# Nanobody mutations against a Rhodococcus YbaB/EbfC protein

The target is a YbaB/EbfC family DNA-binding protein from Rhodococcus.

Target sequence: MLEDVMAGLGEVTAEAMSVDGRVWVQVDGGGGMIALHLAESACRLEAAELSAAILATAHEAARIAARKRDRLLSDLRESFR

Starting nanobody, numbered sequentially along the chain: EVQLVESGGGLVQPGRSLTLSCAASGFTFSNYPTGWYRQAPGKQRELVAAIYRGSTIYADSVKGRFTISRDNAKNSIYLQMNSLRPEDTALYYCARARPTGGVWFELVWGQGTQVTVSS

The two are predicted to dock like this:
Amino acid sequence: MLEDVMAGLGEVTAEAMSVDGRVWVQVDGGGGMIALHLAESACRLEAAELSAAILATAHEAARIAARKRDRLLSDLRESFR
Amino acid sequence: EVQLVESGGGLVQPGRSLTLSCAASGFTFSNYPTGWYRQAPGKQRELVAAIYRGSTIYADSVKGRFTISRDNAKNSIYLQMNSLRPEDTALYYCARARPTGGVWFELVWGQGTQVTVSS
Repeated sequence: MLEDVMAGLGEVTAEAMSVDGRVWVQVDGGGGMIALHLAESACRLEAAELSAAILATAHEAARIAARKRDRLLSDLRESFR
Repeated sequence: EVQLVESGGGLVQPGRSLTLSCAASGFTFSNYPTGWYRQAPGKQRELVAAIYRGSTIYADSVKGRFTISRDNAKNSIYLQMNSLRPEDTALYYCARARPTGGVWFELVWGQGTQVTVSS
């Protein structure tokens, strides 16, 4: 149980995609970006629009990763009851 | 009930081609971002290709070799894999995204189909 939780914490990743499908981001458990992929149509966005979409998508991926970590830690706490 | 069923995997030699298929039930593919992901043993799951509203996204490692497509009449997506390499060996998953908070989040996965590229 403890070993499984610690291994799971080290393997946390999260993914997010912008609402228009043009930006895809993957982050690690600490919210560090490990992959970024753009649709070809993303090149039609103004630079400011593209930058905002990437930041928003990365922020949401980081929130998802944090929730996954919190869930694993909560499961560990429950297993000691 | 939402289901995704992958097929078409197998053992092939480097340089050969395969076509993967994913049939969906319980939802319509054209309404959601959908795509192909893969995971090799000991590695993190990675995007291969995604399709939504006429836009496609490819991982850099597969651009020019793999093509994602969607057949709305069959409610299916496909992955044409050409010029296969040993590093393409992985369990390939079909997935669709679910909307949340202004981004597409949370993937619904199938069971996967194994692709093994070995001489």

All structures and binding effects described here are computed predictions, and none has been measured.

## CDR2 and neighboring CDR1

What does I57F do in the binder's CDR2?

Result: Predicted binding is reduced. I57 rests against target H37 and A39, whereas the mutant cannot be placed reliably. A rigid ring may be too large for this site.

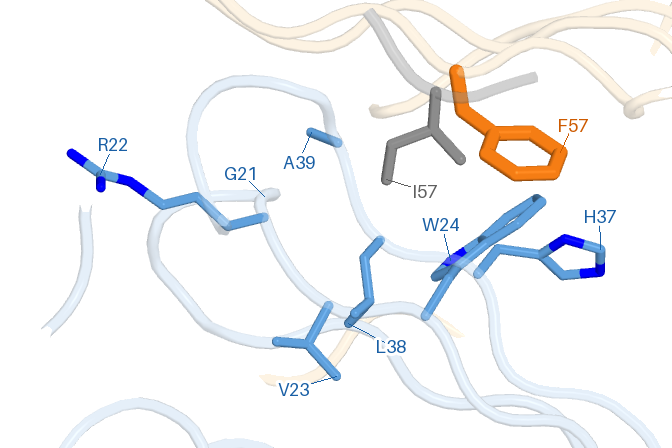
I57F, with the old side chain gray, the new one orange and target residues, including W24, H37 and A39, blue. Throughout, dashed lines are the polar contacts of just the one model drawn; the text goes by what most predictions agree on, which may be fewer bonds.

How does tyrosine fare at the same position, in I57Y?

Result: This mutation is also expected to reduce affinity. Again no dependable binding pose emerges, suggesting that the surface around target H37 and A39 suits a branched aliphatic side chain better than either ring.

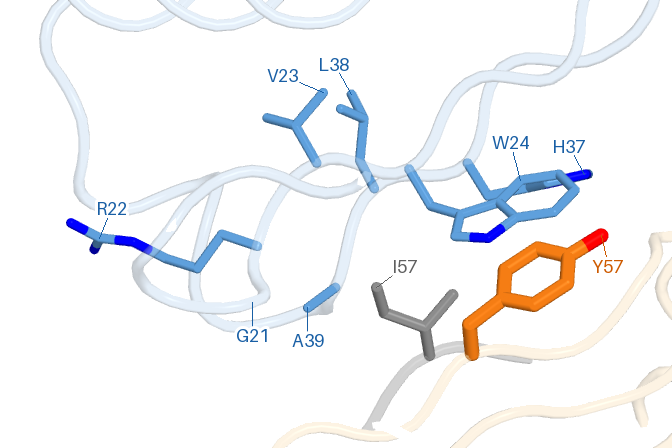
I57Y beside target W24, H37 and A39.

What happens when A50G and S55T are combined in CDR2?

Result: Predicted binding is essentially unchanged. Glycine gives up A50's faint contact with target M17. T55 leans on target R22, replacing serine's hydrogen bond to target S41, so gains and losses may balance.

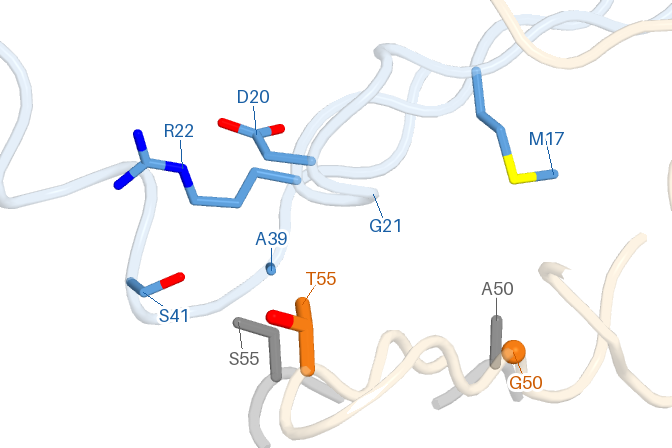
A50G and S55T with target M17, R22 and S41.

What is the effect of P33L in CDR1?

Result: Predicted binding is reduced, and the starting design remains the current lead. P33 lies against target M17, but the mutant's placement is uncertain. Proline's compact ring may both fit the methionine and hold the loop in shape.

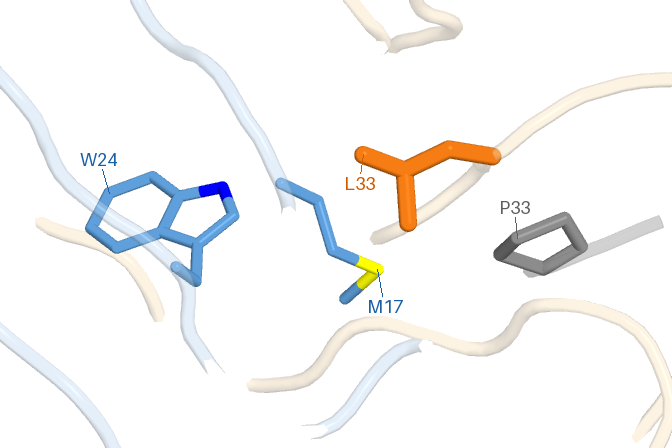
P33L near target M17 and W24.

What does S55N do in CDR2?

Result: It is expected to enhance affinity, and this mutant becomes the current lead. N55 keeps the hydrogen bond to target S41, adds one to the backbone of target D20 and contacts target A39. The longer amide apparently bridges polar groups that serine cannot span.

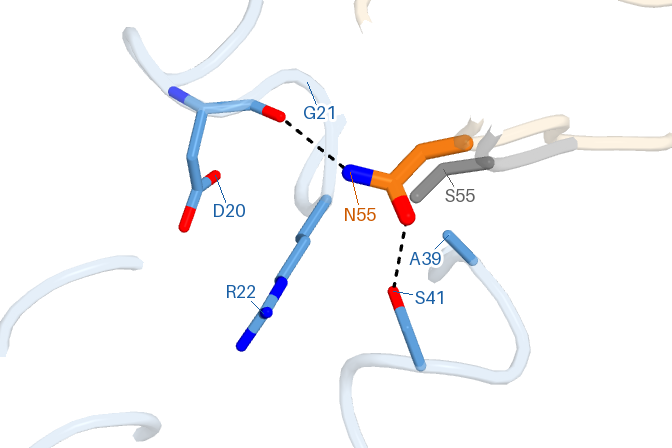
S55N among target D20, A39 and S41.

How do the CDR2 mutations Y52L and T56A fare together?

Result: Predicted binding is reduced. Y52 covers target D20 and G21, while leucine meets M17 and G21. Position 56 only grazes target A39 and E40 either way. The binder shifts, separating its N55 from target A39 and its V103 from target E60. Losing the broad tyrosine ring is a plausible cause, though neither mutation is tested alone.

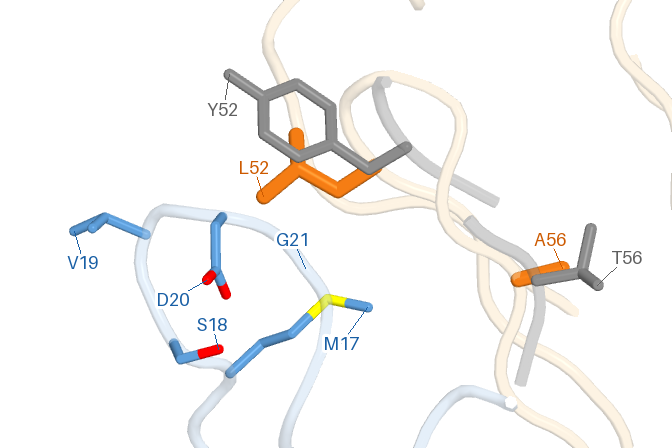
Y52L and T56A with target M17, D20 and G21.

## CDR3 and the edges of the interface

What follows from F29I in CDR1 together with F105V in CDR3?

Result: Predicted binding is improved, and both mutations join the current lead. V105 touches target A16 and I64, as phenylalanine does, and position 29 has no lasting target contact in either form. These contacts neither explain the gain nor show which mutation provides it.

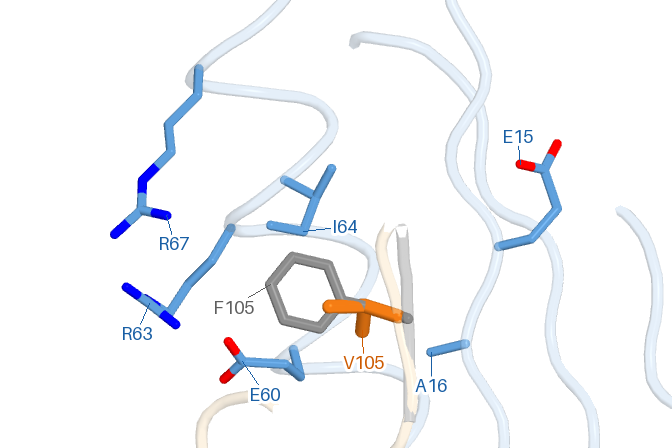
F105V near target A16 and I64.

Does T56M in CDR2 change anything?

Result: Predicted affinity stays about the same, so T56 is retained. Methionine, like threonine, only skims target A39 and E40. A salt bridge appears between binder E106 and target R67, without evident benefit.

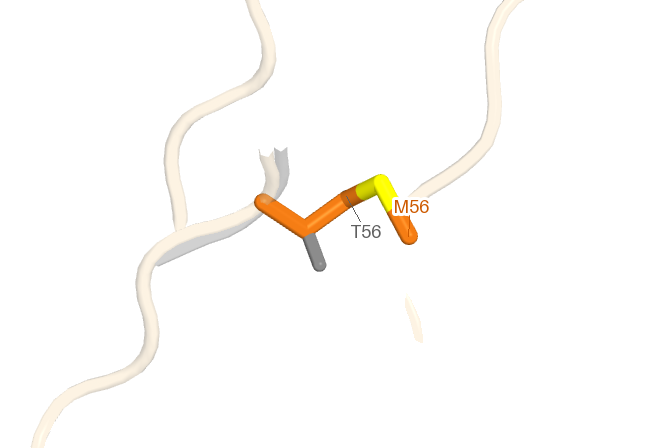
T56M, with no target residue close enough to be drawn.

What does G102W do in CDR3?

Result: It is expected to reduce affinity. Both residues merely brush target V19, so the contacts leave the loss unexplained. The loop may need glycine's backbone flexibility.

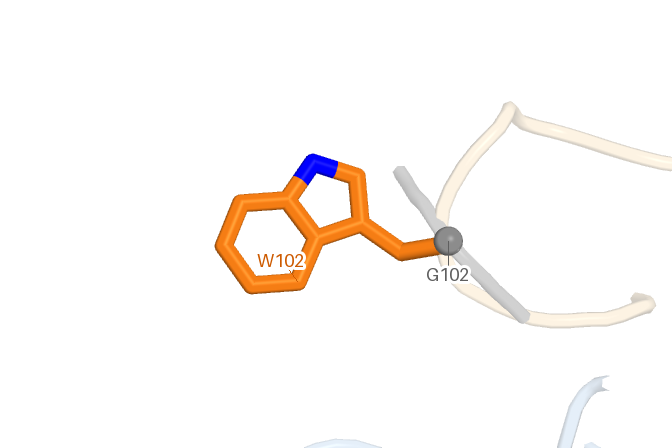
G102W, with no target residue within drawing range.

What happens with N55Y in CDR2 plus W104H in CDR3?

Result: Predicted binding is greatly reduced, and the mutant has no trustworthy pose. In the current lead, N55 hydrogen-bonds to target D20 and S41, while W104 lies over target M17 and V19 and hydrogen-bonds to their backbone. Tyrosine may crowd the polar site, and histidine offers less nonpolar surface than tryptophan. Either or both could be responsible.

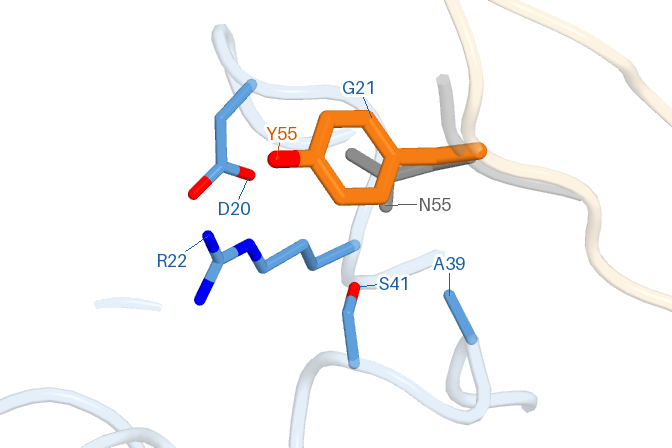
N55Y laid onto the earlier design's pose, near target D20, A39 and S41.

How does Y58L in CDR2 compare with the current lead?

Result: Predicted binding is effectively unchanged, and the mutation is left behind. Either side chain scarcely reaches target H37. Binder E106 gains contact with target I64 and a salt bridge to target R67, again with no clear advantage.

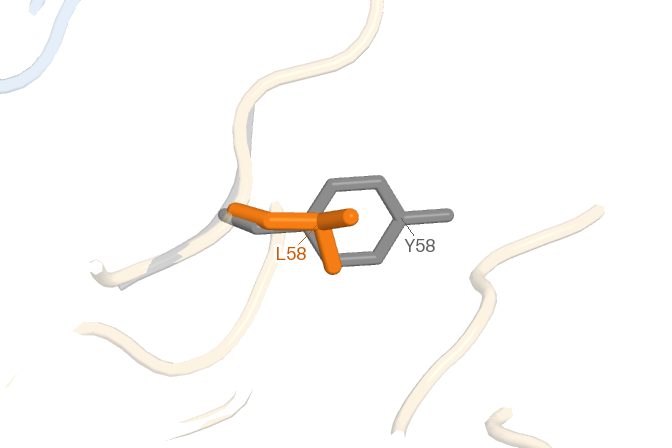
Y58L, with no target residue near enough to show.

And what of T56H in the same loop?

Result: No real change in affinity is expected, so T56 stays. Histidine is as marginal to target A39 and E40 as threonine and methionine are, which suggests that this side chain contributes little.

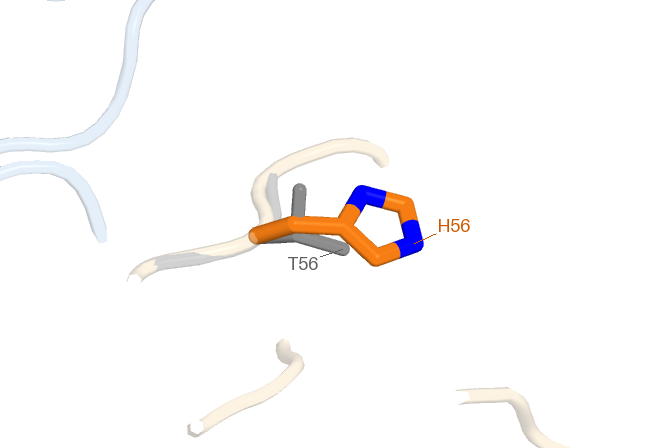
T56H, with no target residue close enough to appear.

What do T100H and E106F do together in CDR3?

Result: Predicted binding is greatly improved, and both enter the current lead. T100 hardly reaches target E60 and R63, but H100 sits against target I64 and hydrogen-bonds to target R67. E106 has no stable partner, whereas F106 meets target M17.

Elsewhere, binder Q44 gains a hydrogen bond to the backbone of target E11, and binder V103 reaches target A16. Binder R45, L47 and V105 lose their respective contacts with target Q26, H37 and A16. Histidine plausibly suits a partly polar helix surface, and aromatic rings pair well with methionine, but the credit cannot be divided between the mutations.

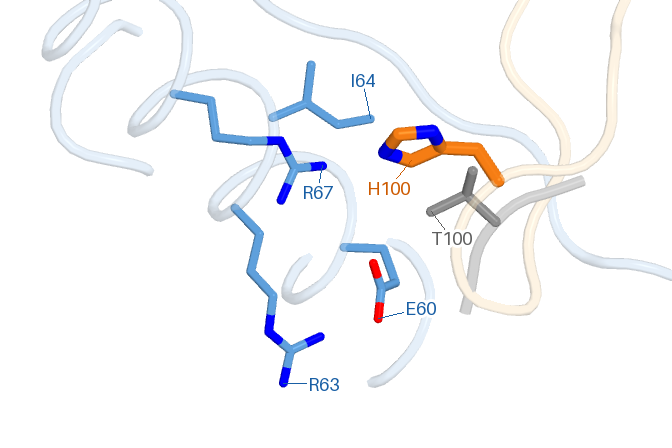
T100H beside target E60, R63, I64 and R67.

## Across the CDR loops

What comes of pairing Y58N in CDR2 with G101V in CDR3?

Result: Predicted binding holds level, and neither is kept. Positions 58 and 101 remain at the fringes of target H37 and E60, respectively. In the framework, Y37 touches target E15, while R45 forms a salt bridge with it and regains the backbone hydrogen bond to target Q26. Binder Q44 and V103 release target E11 and A16, perhaps offsetting those gains.

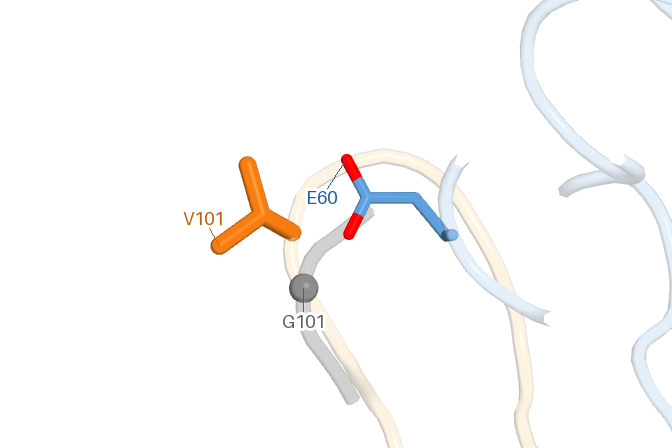
G101V near target E60.

What about A50Q in CDR2 with V103H in CDR3?

Result: The pair is expected to reduce affinity sharply. Q50 replaces a slight touch on target M17 with a hydrogen bond to the backbone of target V19, but H103 loses valine's contacts with target A16 and E60. The binder moves, and its Q44, Y52 and I57 part from target E11, G21 and V23, respectively. Either larger side chain could be displacing it, and the new hydrogen bond does not compensate.

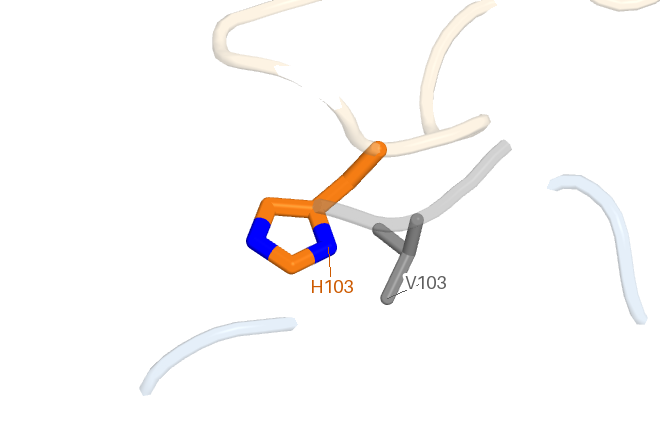
V103H, with the old binder laid onto the new pose and no target residue close enough to be drawn.

How do P33F in CDR1 and Y52H in CDR2 behave together?

Result: Predicted binding is much reduced. F33 keeps the contact with target M17 and spreads onto target D20 and G21, the surface Y52 otherwise covers, while H52 finds no steady partner. Binder I57, A59 and V103 gain contacts with target L38, H37 and M17, respectively. However, binder N55 loses target A39 and S41, and binder Q44 loses target E11. The added packing seems a poor exchange for the original CDR2 arrangement.

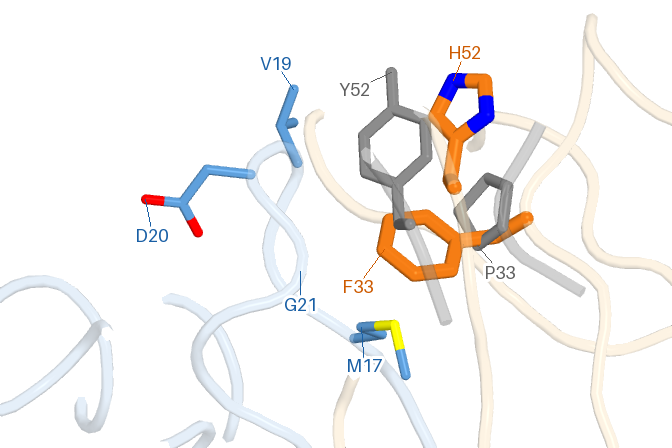
P33F and Y52H with target M17, V19, D20 and G21.

What is the effect of I29V in CDR1 with P99R in CDR3?

Result: Predicted binding is about the same, so the current lead stands. Position 29 still makes no persistent target contact. Nor does P99, and R99 only just reaches target V19, consistent with minor roles at the interface.

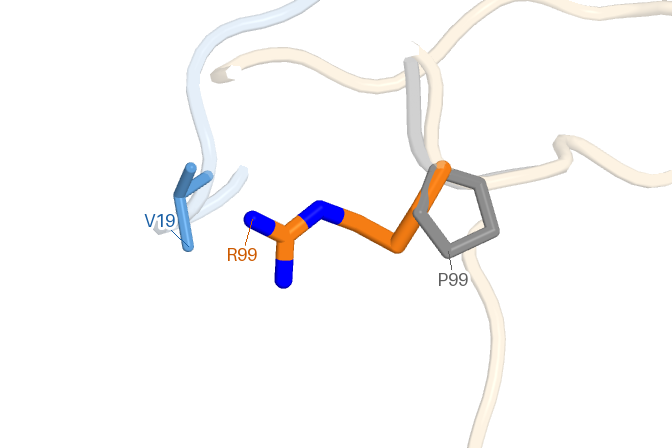
P99R near target V19.

## What this target wants from a binder

The best design carries F29I, S55N, T100H, F105V and E106F, and its predicted binding is far better than that of the starting nanobody.

Final sequence: EVQLVESGGGLVQPGRSLTLSCAASGFTISNYPTGWYRQAPGKQRELVAAIYRGNTIYADSVKGRFTISRDNAKNSIYLQMNSLRPEDTALYYCARARPHGGVWVFLVWGQGTQVTVSS

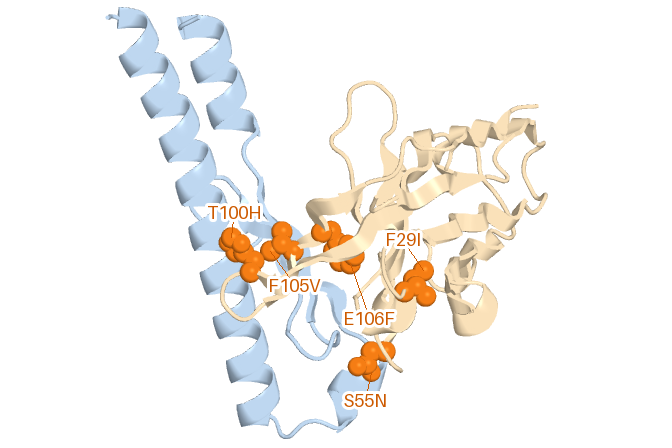
The final complex, with the target pale blue, the binder pale orange and side chains that differ from the start as orange spheres.

The predictions favor surrounding target M17 with rings: compact P33, aromatic F106 and W104, which also hydrogen-bonds to the target backbone. Target W24 is met by framework Y37 and L47 and by branched, aliphatic I57. For the target loops bearing D20, G21 and S41, they favor a broad ring at binder position 52 and a short amide at 55. Toward the helix bearing target E60, I64 and R67, they favor small, nonpolar V103 and hydrogen-bonding H100. Support for binder positions 52, 100, 103, 104 and 106 comes from paired mutations, so their individual roles are inferred.

The predictions argue against aromatic residues at binder position 57, leucine at 33 and tryptophan at 102, and against combinations that disturb Y52, N55, V103 or W104. Binder positions 56, 58 and 99 tolerate the substitutions tried but offer no predicted gain.